# Side-chain swaps in a minibinder for a bacterial lipoprotein

A lone tyrosine stands out among the alanines and glycines of this largely helical site on a lipoprotein from Betaproteobacteria. The structures and binding effects described here come from a structure prediction model, so they are presumably sensible estimates, but none was measured.

Target: MRKITFGSTAVAAALLLAGCNNMGSMPNTDGLMAAGASAYQAATLSDADIVQMSDAACKQSDAESKVAAPKSKYATRLTRVMKGFGDMDLNGNKIDYKVYLTKDVNAWAMGNGCVRVYSGLMDMMNDDELRAVIGHEMGHVALGHSKKAMQTAYGVSAARNAAAAAGGSAVAALSASQLGDLTEKFINAQFSQSQETAADDYSFDLLTEKKMNRKGLVTAFQKLAKLDGGKSDMFSSHPSSPDRAARMEARLKNGK

Starting binder, 91 residues: SHLTPEERRKEEDKMELFLKYGKAFHEITQLSKELKAEGKIDQLMARAKPIIDRFENQVKERVPKNEEIMEFLPYFVDILEAYTREIAAQN

The predicted pose of the binder on its target:
């Protein structure tokens, strides 16, 4: 099937980026079409594109962060925590985990198996609670939420136009600043309440399968609920329902 | 090009999606500039919602039977919402 689509929209994509800063008038048809073409590009990214973008974004994030040394107290603790999951992968990708040294309370995972845990989160959690939170983050990857977040970040980011112009390699066309922008948008992405509920259930099921202490999910959520809500990066990107801890506690009592 | 009439209509539907999205994207951008100038950028999310809803409804009314477009429409809506949140948070 041949398409009567706008094969020449690569040039117009650059005009869209400039148009975000030029607010005086309605863009011409080419500018409007380029906006739509860029969103379509984001929506049609392959799983391989997502992995390649995640690899680059995670490397850039590590370069911009204070990464705990492999033999340090935090890294050693995270290694011990992660051993409970065994040799599992995330959607066929090996899990690569590191600690960022920061007071901020956060953790996240990307579609390539990259898992990052902030020392501020580790300081407030016991090991069972930390496994529960990490299981929740891995749930976003396993359930396709993180792929959708990366697609959205790419669709908003100016970097998507450079990748489209370069003929399909999303990573090869990104500067360090464009990649940093994409990474920041992904990390700050807000998941829906239904996505949060599904990731909670994923973590509960994973902890059950791995014979870990599922009560850590309940107590982790209770601790996170006591933070000055909406002011931590984790709360902003993971909006919680009032019933979250109670729902997990009910599952724990039911044994299911 | 060797497109059937049905294939041509599907490509035209895609073009309509792109154009309608571009208009919504532009309208949100213009709204943010106006609200920032008035010191009311905190109203952007609420004021952009009708624009995004109108975009979504226009696509649904225009091409309700195009399965490909209906599959991608949620991603376009998500991008508009994320864009709106980003420009609301900038500055």
């Amino acid at each position: 099937m041949r398409k009567i689509t706008f094969g020449s929209t690569a040039v117009a994509a650059a005009l869209l980026l400039a148009g975000c800063n030029n607010m005086g008038s309605m863009p011409n048809t080419d500018g409007l079409m380029a906006a739509g073409a860029s969103a379509y590009q984001a929506a049609t990214l392959s799983d391989a594109d997502i992995v390649q973008m995640s690899d680059a974004a995670c490397k850039q994030s590590d370069a911009e962060s204070k990464v705990a040394a492999p033999k340090s107290k935090y890294a050693t603790r995270l290694t011990r925590v992660m051993k409970g999951f065994g040799d599992m992968d995330l959607n066929g990708n090996k899990i690569d985990y590191k600690v960022y040294l920061t007071k901020d309370v956060n953790a996240w995972a990307m579609g390539n198996g990259c898992v990052r845990v902030y020392s501020g989160l580790m300081d407030m959690m016991n090991d069972d609670e930390l496994r529960a939170v990490i299981g929740h983050e891995m749930g976003h990857v396993a359930l396709g939420h993180s792929k959708k977040a990366m697609q959205t970040a790419y669709g908003v980011s100016a970097a998507r136009n450079a990748a489209a112009a370069a003929g399909g390699s999303a990573v090869a066309a990104l500067s360090a600043s464009q990649l940093g922008d994409l990474t920041e948008k992904f990390i700050n992405a807000q998941f829906s309440q239904s996505q949060e509920t599904a990731a909670d259930d994923y973590s509960f099921d994973l902890l059950t399968e791995k014979k870990m202490n599922r009560k850590g999910l309940v107590t982790a959520f209770q601790k996170l609920a006591k933070l000055d809500g909406g002011k931590s990066d984790m709360f902003s990107s993971h909006p919680s329902s009032p019933d979250r801890a109670a729902r997990m506690e009910a599952r724990l009592k039911n044994g299911k | 090009s060797h497109l059937t009439p049905e294939e041509r209509r599907k490509e035209e539907d895609k073009m309509e999606l792109f154009l309608k999205y571009g208009k919504a994207f532009h309208e949100i951008t213009q709204l943010s500039k106006e609200l920032k100038a008035e010191g009311k950028i905190d109203q952007l999310m609420a004021r952009a919602k009708p624009i995004i809803d109108r975009f979504e409804n226009q696509v649904k009314e225009r091409v309700p039977k195009n399965e490909e477009i209906m599959e991608f429409l949620p991603y376009f809506v998500d991008i508009l919402e994320a864009y709106t949140r980003e420009i609301a948070a900038q500055n």

The binder used its first and third helices, surrounding that tyrosine, the target's Tyr40, with Lys14, Phe18, Glu68, Phe72 and Phe76. Every swap below was made in the binder.

## Histidine 2 to glutamate, glutamate 11 to aspartate

This pair was predicted to be damaging. Neither original residue touched the target consistently, and the mutant could not be placed reliably, so contacts offered no explanation.

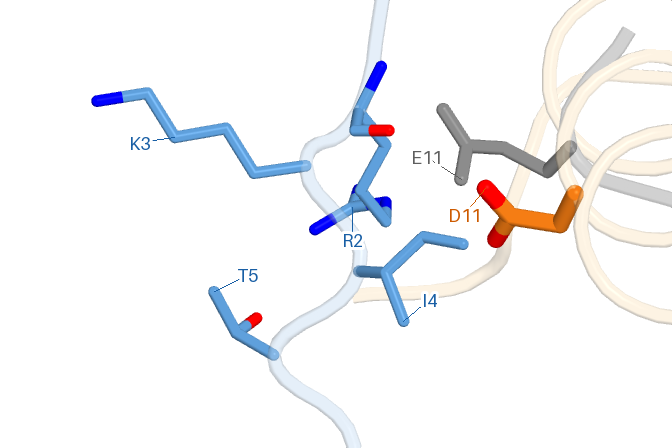
Glutamate 11 (gray) to aspartate (orange), with target residues Arg2 to Thr5 (blue). These views use one predicted model apiece and draw its polar contacts as dashes; the text counts only contacts that most of the models share.

## Methionine 15 to tryptophan, glycine 22 to phenylalanine

The modelled interaction got much weaker, leaving no dependable binding position. On the first helix, Met15 had rested against target Met33, while Gly22 had grazed target Leu32 and Ala35. There may have been too little room for one or both rings.

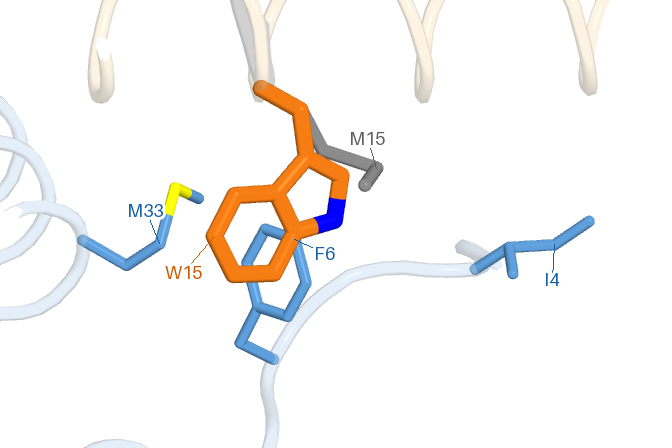
Methionine 15 to tryptophan, overlaid on the earlier pose, with target Ile4, Phe6 and Met33.

## Phenylalanine 18 and tyrosine 75 to isoleucine

By the model, this mutant was far less likely to bind, and its placement was uncertain. Phe18 had covered target Met33, Gly36, Ala37 and Tyr40, while Tyr75 had met target Ala43, Lys148 and Gln151. Losing the flat ring over Gly36 was a plausible cause, though neither swap was tested alone.

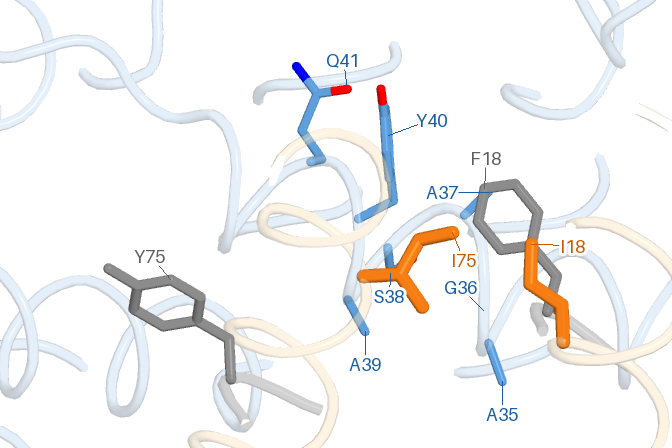
Phenylalanine 18 and tyrosine 75 to isoleucine, overlaid on the earlier pose, with target Ala35 to Gln41.

## Glutamates 7 and 11 to aspartate

The predicted effect was strongly negative. Both swaps preserved charge at positions without lasting target contacts, and no trustworthy complex emerged to explain the drop. The start remained the best design so far.

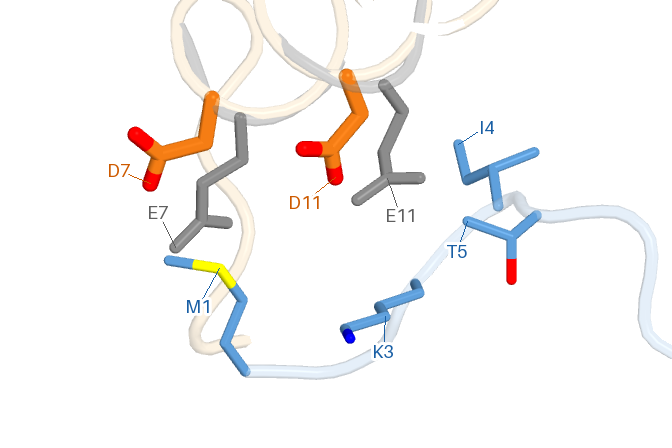
Glutamates 7 and 11 to aspartate, overlaid on the earlier pose, with target Met1, Lys3, Ile4 and Thr5.

## Phenylalanine 72 to tryptophan

This swap was predicted to be advantageous and was carried forward. On the third helix, the larger ring still lay against target Tyr40 and Thr44. Binder Phe76 gained target Ala43, while Glu68 lost its hydrogen bond to Tyr40 and Ile79 left target Thr152. These mixed changes did not clearly explain the gain.

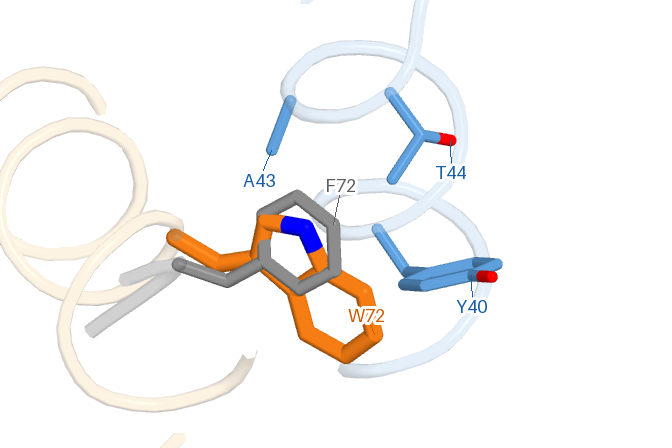
Phenylalanine 72 to tryptophan, with target Tyr40, Ala43 and Thr44.

## Histidine 26 to glycine, glutamate 86 to aspartate

Together, these weakened the modelled interaction. His26 had touched target Met26 and hydrogen-bonded to its backbone; glycine did neither. Asp86 kept the salt bridge to target Lys185 and added one to Arg160, so the missing histidine seemed the likelier cost.

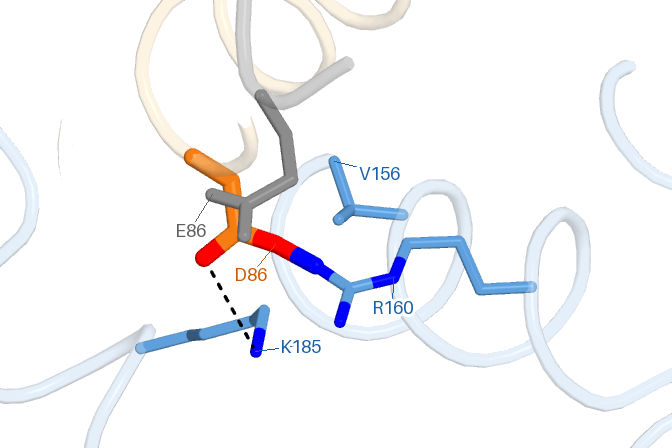
Glutamate 86 to aspartate, with target Val156, Arg160 and Lys185.

## Tryptophan 72 to histidine, tyrosine 75 to isoleucine

The model made this mutant more likely to bind, and it became the best design so far. His72 left target Tyr40, kept Thr44 and hydrogen-bonded to the backbone of Ala43. Ile75 retained the tyrosine's partners. As the binder shifted, its Glu68 regained the bond to Tyr40, although its Asp78 lost a salt bridge to target Lys148. The smaller side chains may have seated the helix better.

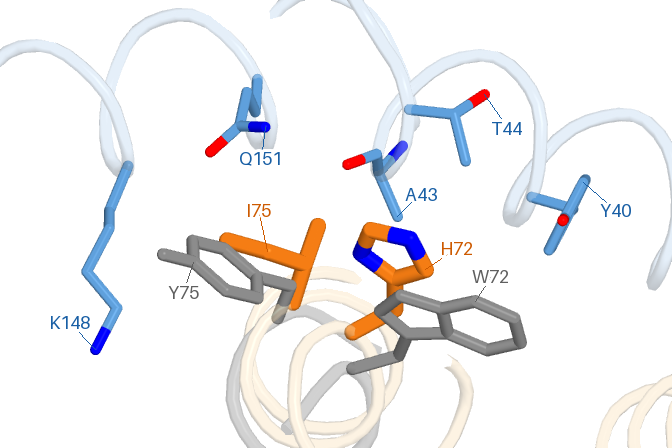
Tryptophan 72 to histidine and tyrosine 75 to isoleucine, with target Tyr40, Ala43, Thr44, Lys148 and Gln151.

## Tyrosine 21 to threonine, alanine 82 to asparagine

Here the predicted effect was negative. Tyr21 had spanned target Ala35, Gly36 and Ala39, but in the shifted complex threonine reached only Gly36. Asn82 met target Thr152, perhaps too little to offset the lost ring.

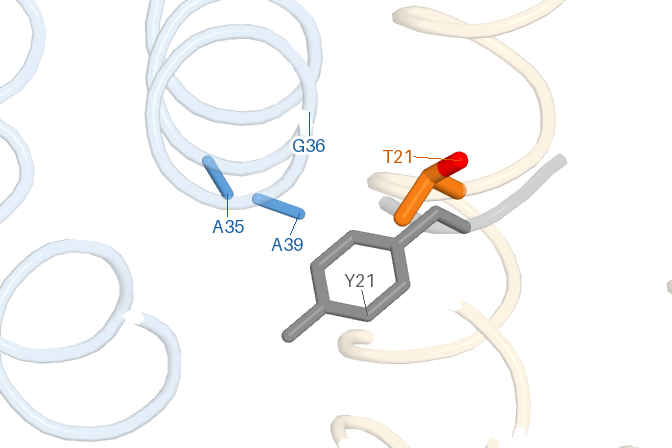
Tyrosine 21 to threonine, with target Ala35, Gly36 and Ala39.

## Isoleucine 79 to valine, alanine 82 to serine

Binding became less likely, by the model. The binder moved, and Val79 traded target Ala39 for Val156. Ser82, like alanine, only skimmed the target. Isoleucine's extra reach may have helped it bridge the two target helices.

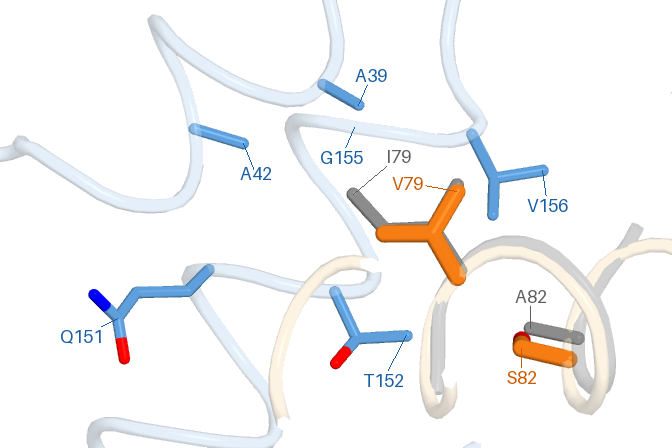
Isoleucine 79 to valine and alanine 82 to serine, with target Ala39, Thr152, Gly155 and Val156.

## Glycine 22 to alanine, glutamate 86 to aspartate

These swaps were predicted to be damaging. Ala22 pressed against target Leu32, the binder shifted, and Asp86 again paired with target Arg160 and Lys185. Even a methyl group may have crowded position 22, but the shorter acid could also have been responsible.

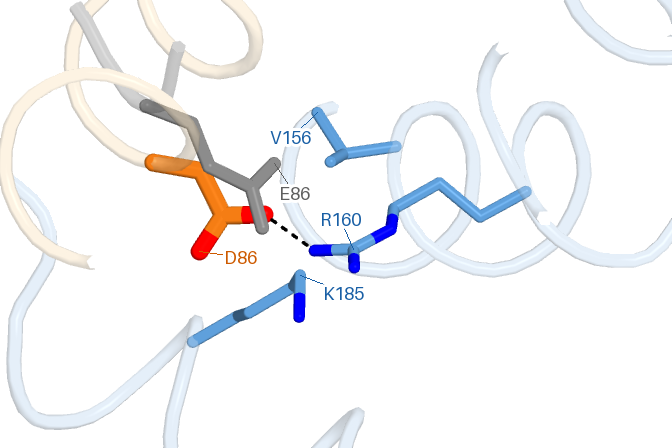
Glutamate 86 to aspartate, with target Val156, Arg160 and Lys185.

## Phenylalanine 76 to leucine, isoleucine 79 to threonine

The modelled interaction got weaker. In a repositioned binder, Leu76 kept target Tyr40 but lost Ala39 and Ala43, while Thr79 gave up target Ala39 and Thr152 and gained Val156. Smaller side chains probably covered this hydrophobic patch less well.

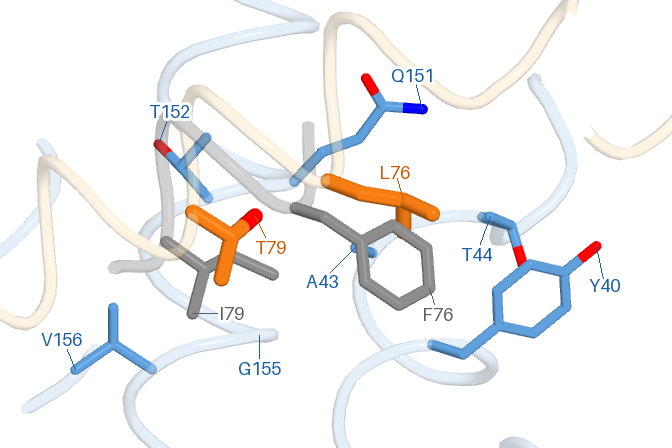
Phenylalanine 76 to leucine and isoleucine 79 to threonine, with target Tyr40, Ala43, Thr152, Gly155 and Val156.

## Phenylalanine 25 to leucine, glutamine 90 to aspartate

The predicted effect was positive, and both swaps were kept. Neither old residue had engaged the target steadily. Now Leu25 touched target Ala159, and Asp90, in the binder's tail, formed a salt bridge with target Arg160. An accompanying shift brought binder Tyr83 against both. Either swap could have supplied the benefit.

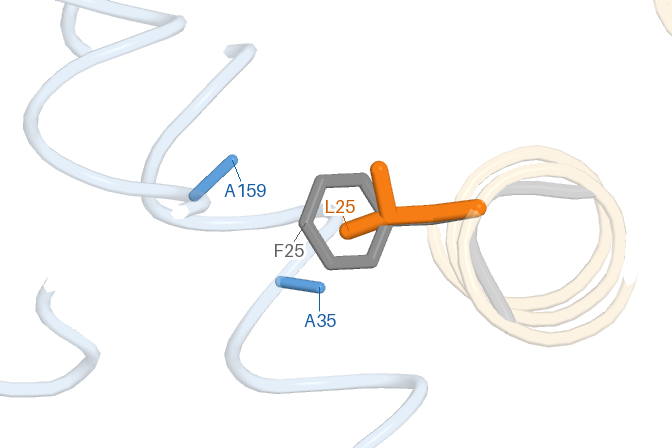
Phenylalanine 25 to leucine, with the old binder overlaid on the new pose beside target Ala35 and Ala159.

## Tyrosine 83 to phenylalanine

This swap was predicted to be severely damaging, with no reliable arrangement of the complex. Tyr83 had lain against target Val156, Ala159 and Arg160. Only its hydroxyl was removed, suggesting that the polar tip mattered, although no hydrogen bond to the target explained why.

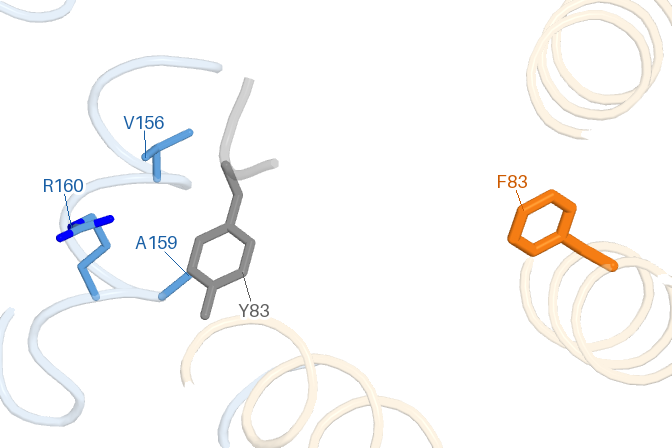
Tyrosine 83 to phenylalanine, overlaid on the earlier pose, with target Val156, Ala159 and Arg160.

## Glutamate 68 to aspartate, isoleucine 75 to tyrosine

The model found this mutant much less likely to bind and could not place it with certainty. Glu68 had hydrogen-bonded to target Tyr40, which aspartate might not reach. Alternatively, tyrosine, though accommodated in the start, may no longer have fitted beside target Ala43, Lys148 and Gln151.

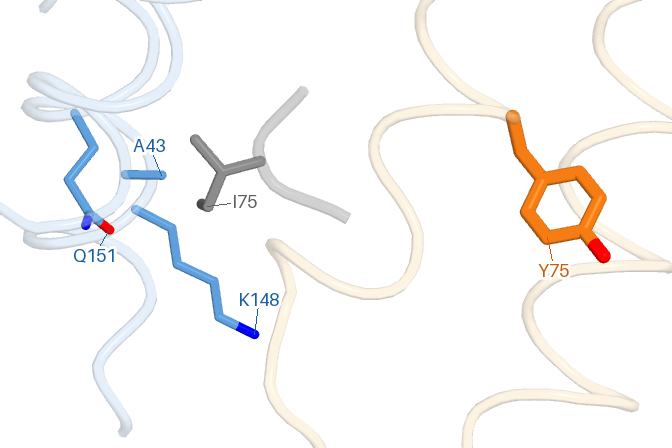
Isoleucine 75 to tyrosine, overlaid on the earlier pose, with target Ala43, Lys148 and Gln151.

## Methionine 15 to glutamine, tyrosine 21 to leucine

The modelled interaction weakened sharply. Gln15 still touched target Met33, but was a more polar partner for it. Leu21 exchanged target Ala35 for Tyr40, and binder Phe76 and Ile79 slid off target Ala39. Changes on the first helix thus appeared to unsettle the third.

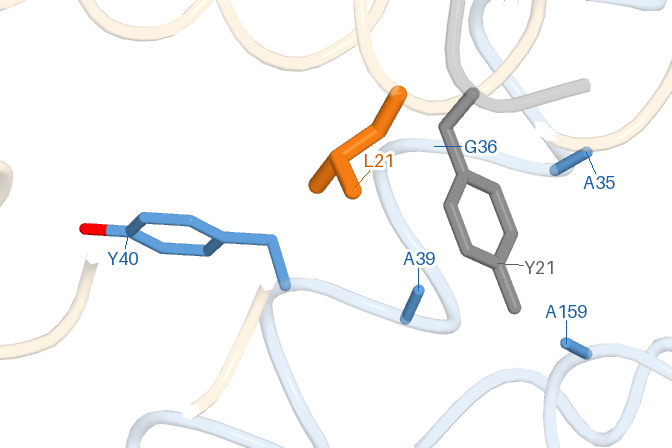
Tyrosine 21 to leucine, with target Ala35, Gly36, Ala39, Tyr40 and Ala159.

## What this target wants from a binder

The best design overall carried Leu25, His72, Ile75 and Asp90, and was predicted to be far more likely to bind than the start.

Final binder: SHLTPEERRKEEDKMELFLKYGKALHEITQLSKELKAEGKIDQLMARAKPIIDRFENQVKERVPKNEEIMEHLPIFVDILEAYTREIAADN

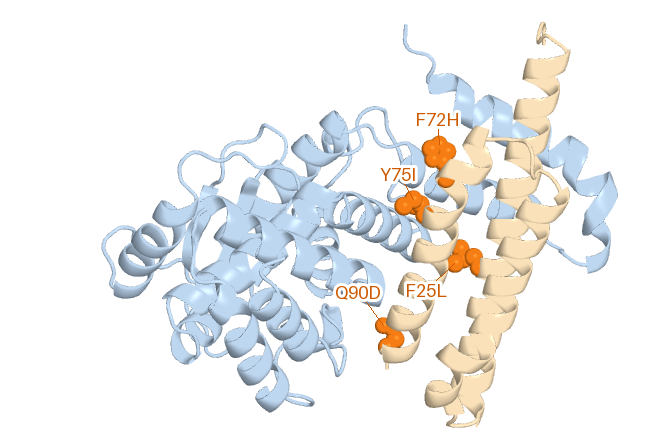
The final complex, with the target pale blue, the binder pale orange and side chains that differ from the start as orange spheres.

The predictions favored aromatic rings at binder positions 18, 21 and 76, covering the small residues around target Tyr40, with Glu68 hydrogen-bonding to Tyr40 itself. Met15 and Leu19 supplied hydrophobic partners for target Met33. His72 and Ile75 were preferred as a pair near target Ala43, and Ile79 spanned the two target helices. Around target Ala159, Arg160 and Lys185, the favored combination was Leu25 and Tyr83 for packing, with Glu86 and Asp90 for complementary charge.

The clearest thing to avoid, by the model, was removing the hydroxyl of Tyr83. Paired swaps also argued, less directly, against enlarging Gly22 or shrinking binder residues 18, 21, 26, 68, 76 and 79. Extra salt bridges were no guarantee of stronger predicted binding: both Asp86 mutants gained one and still fell behind.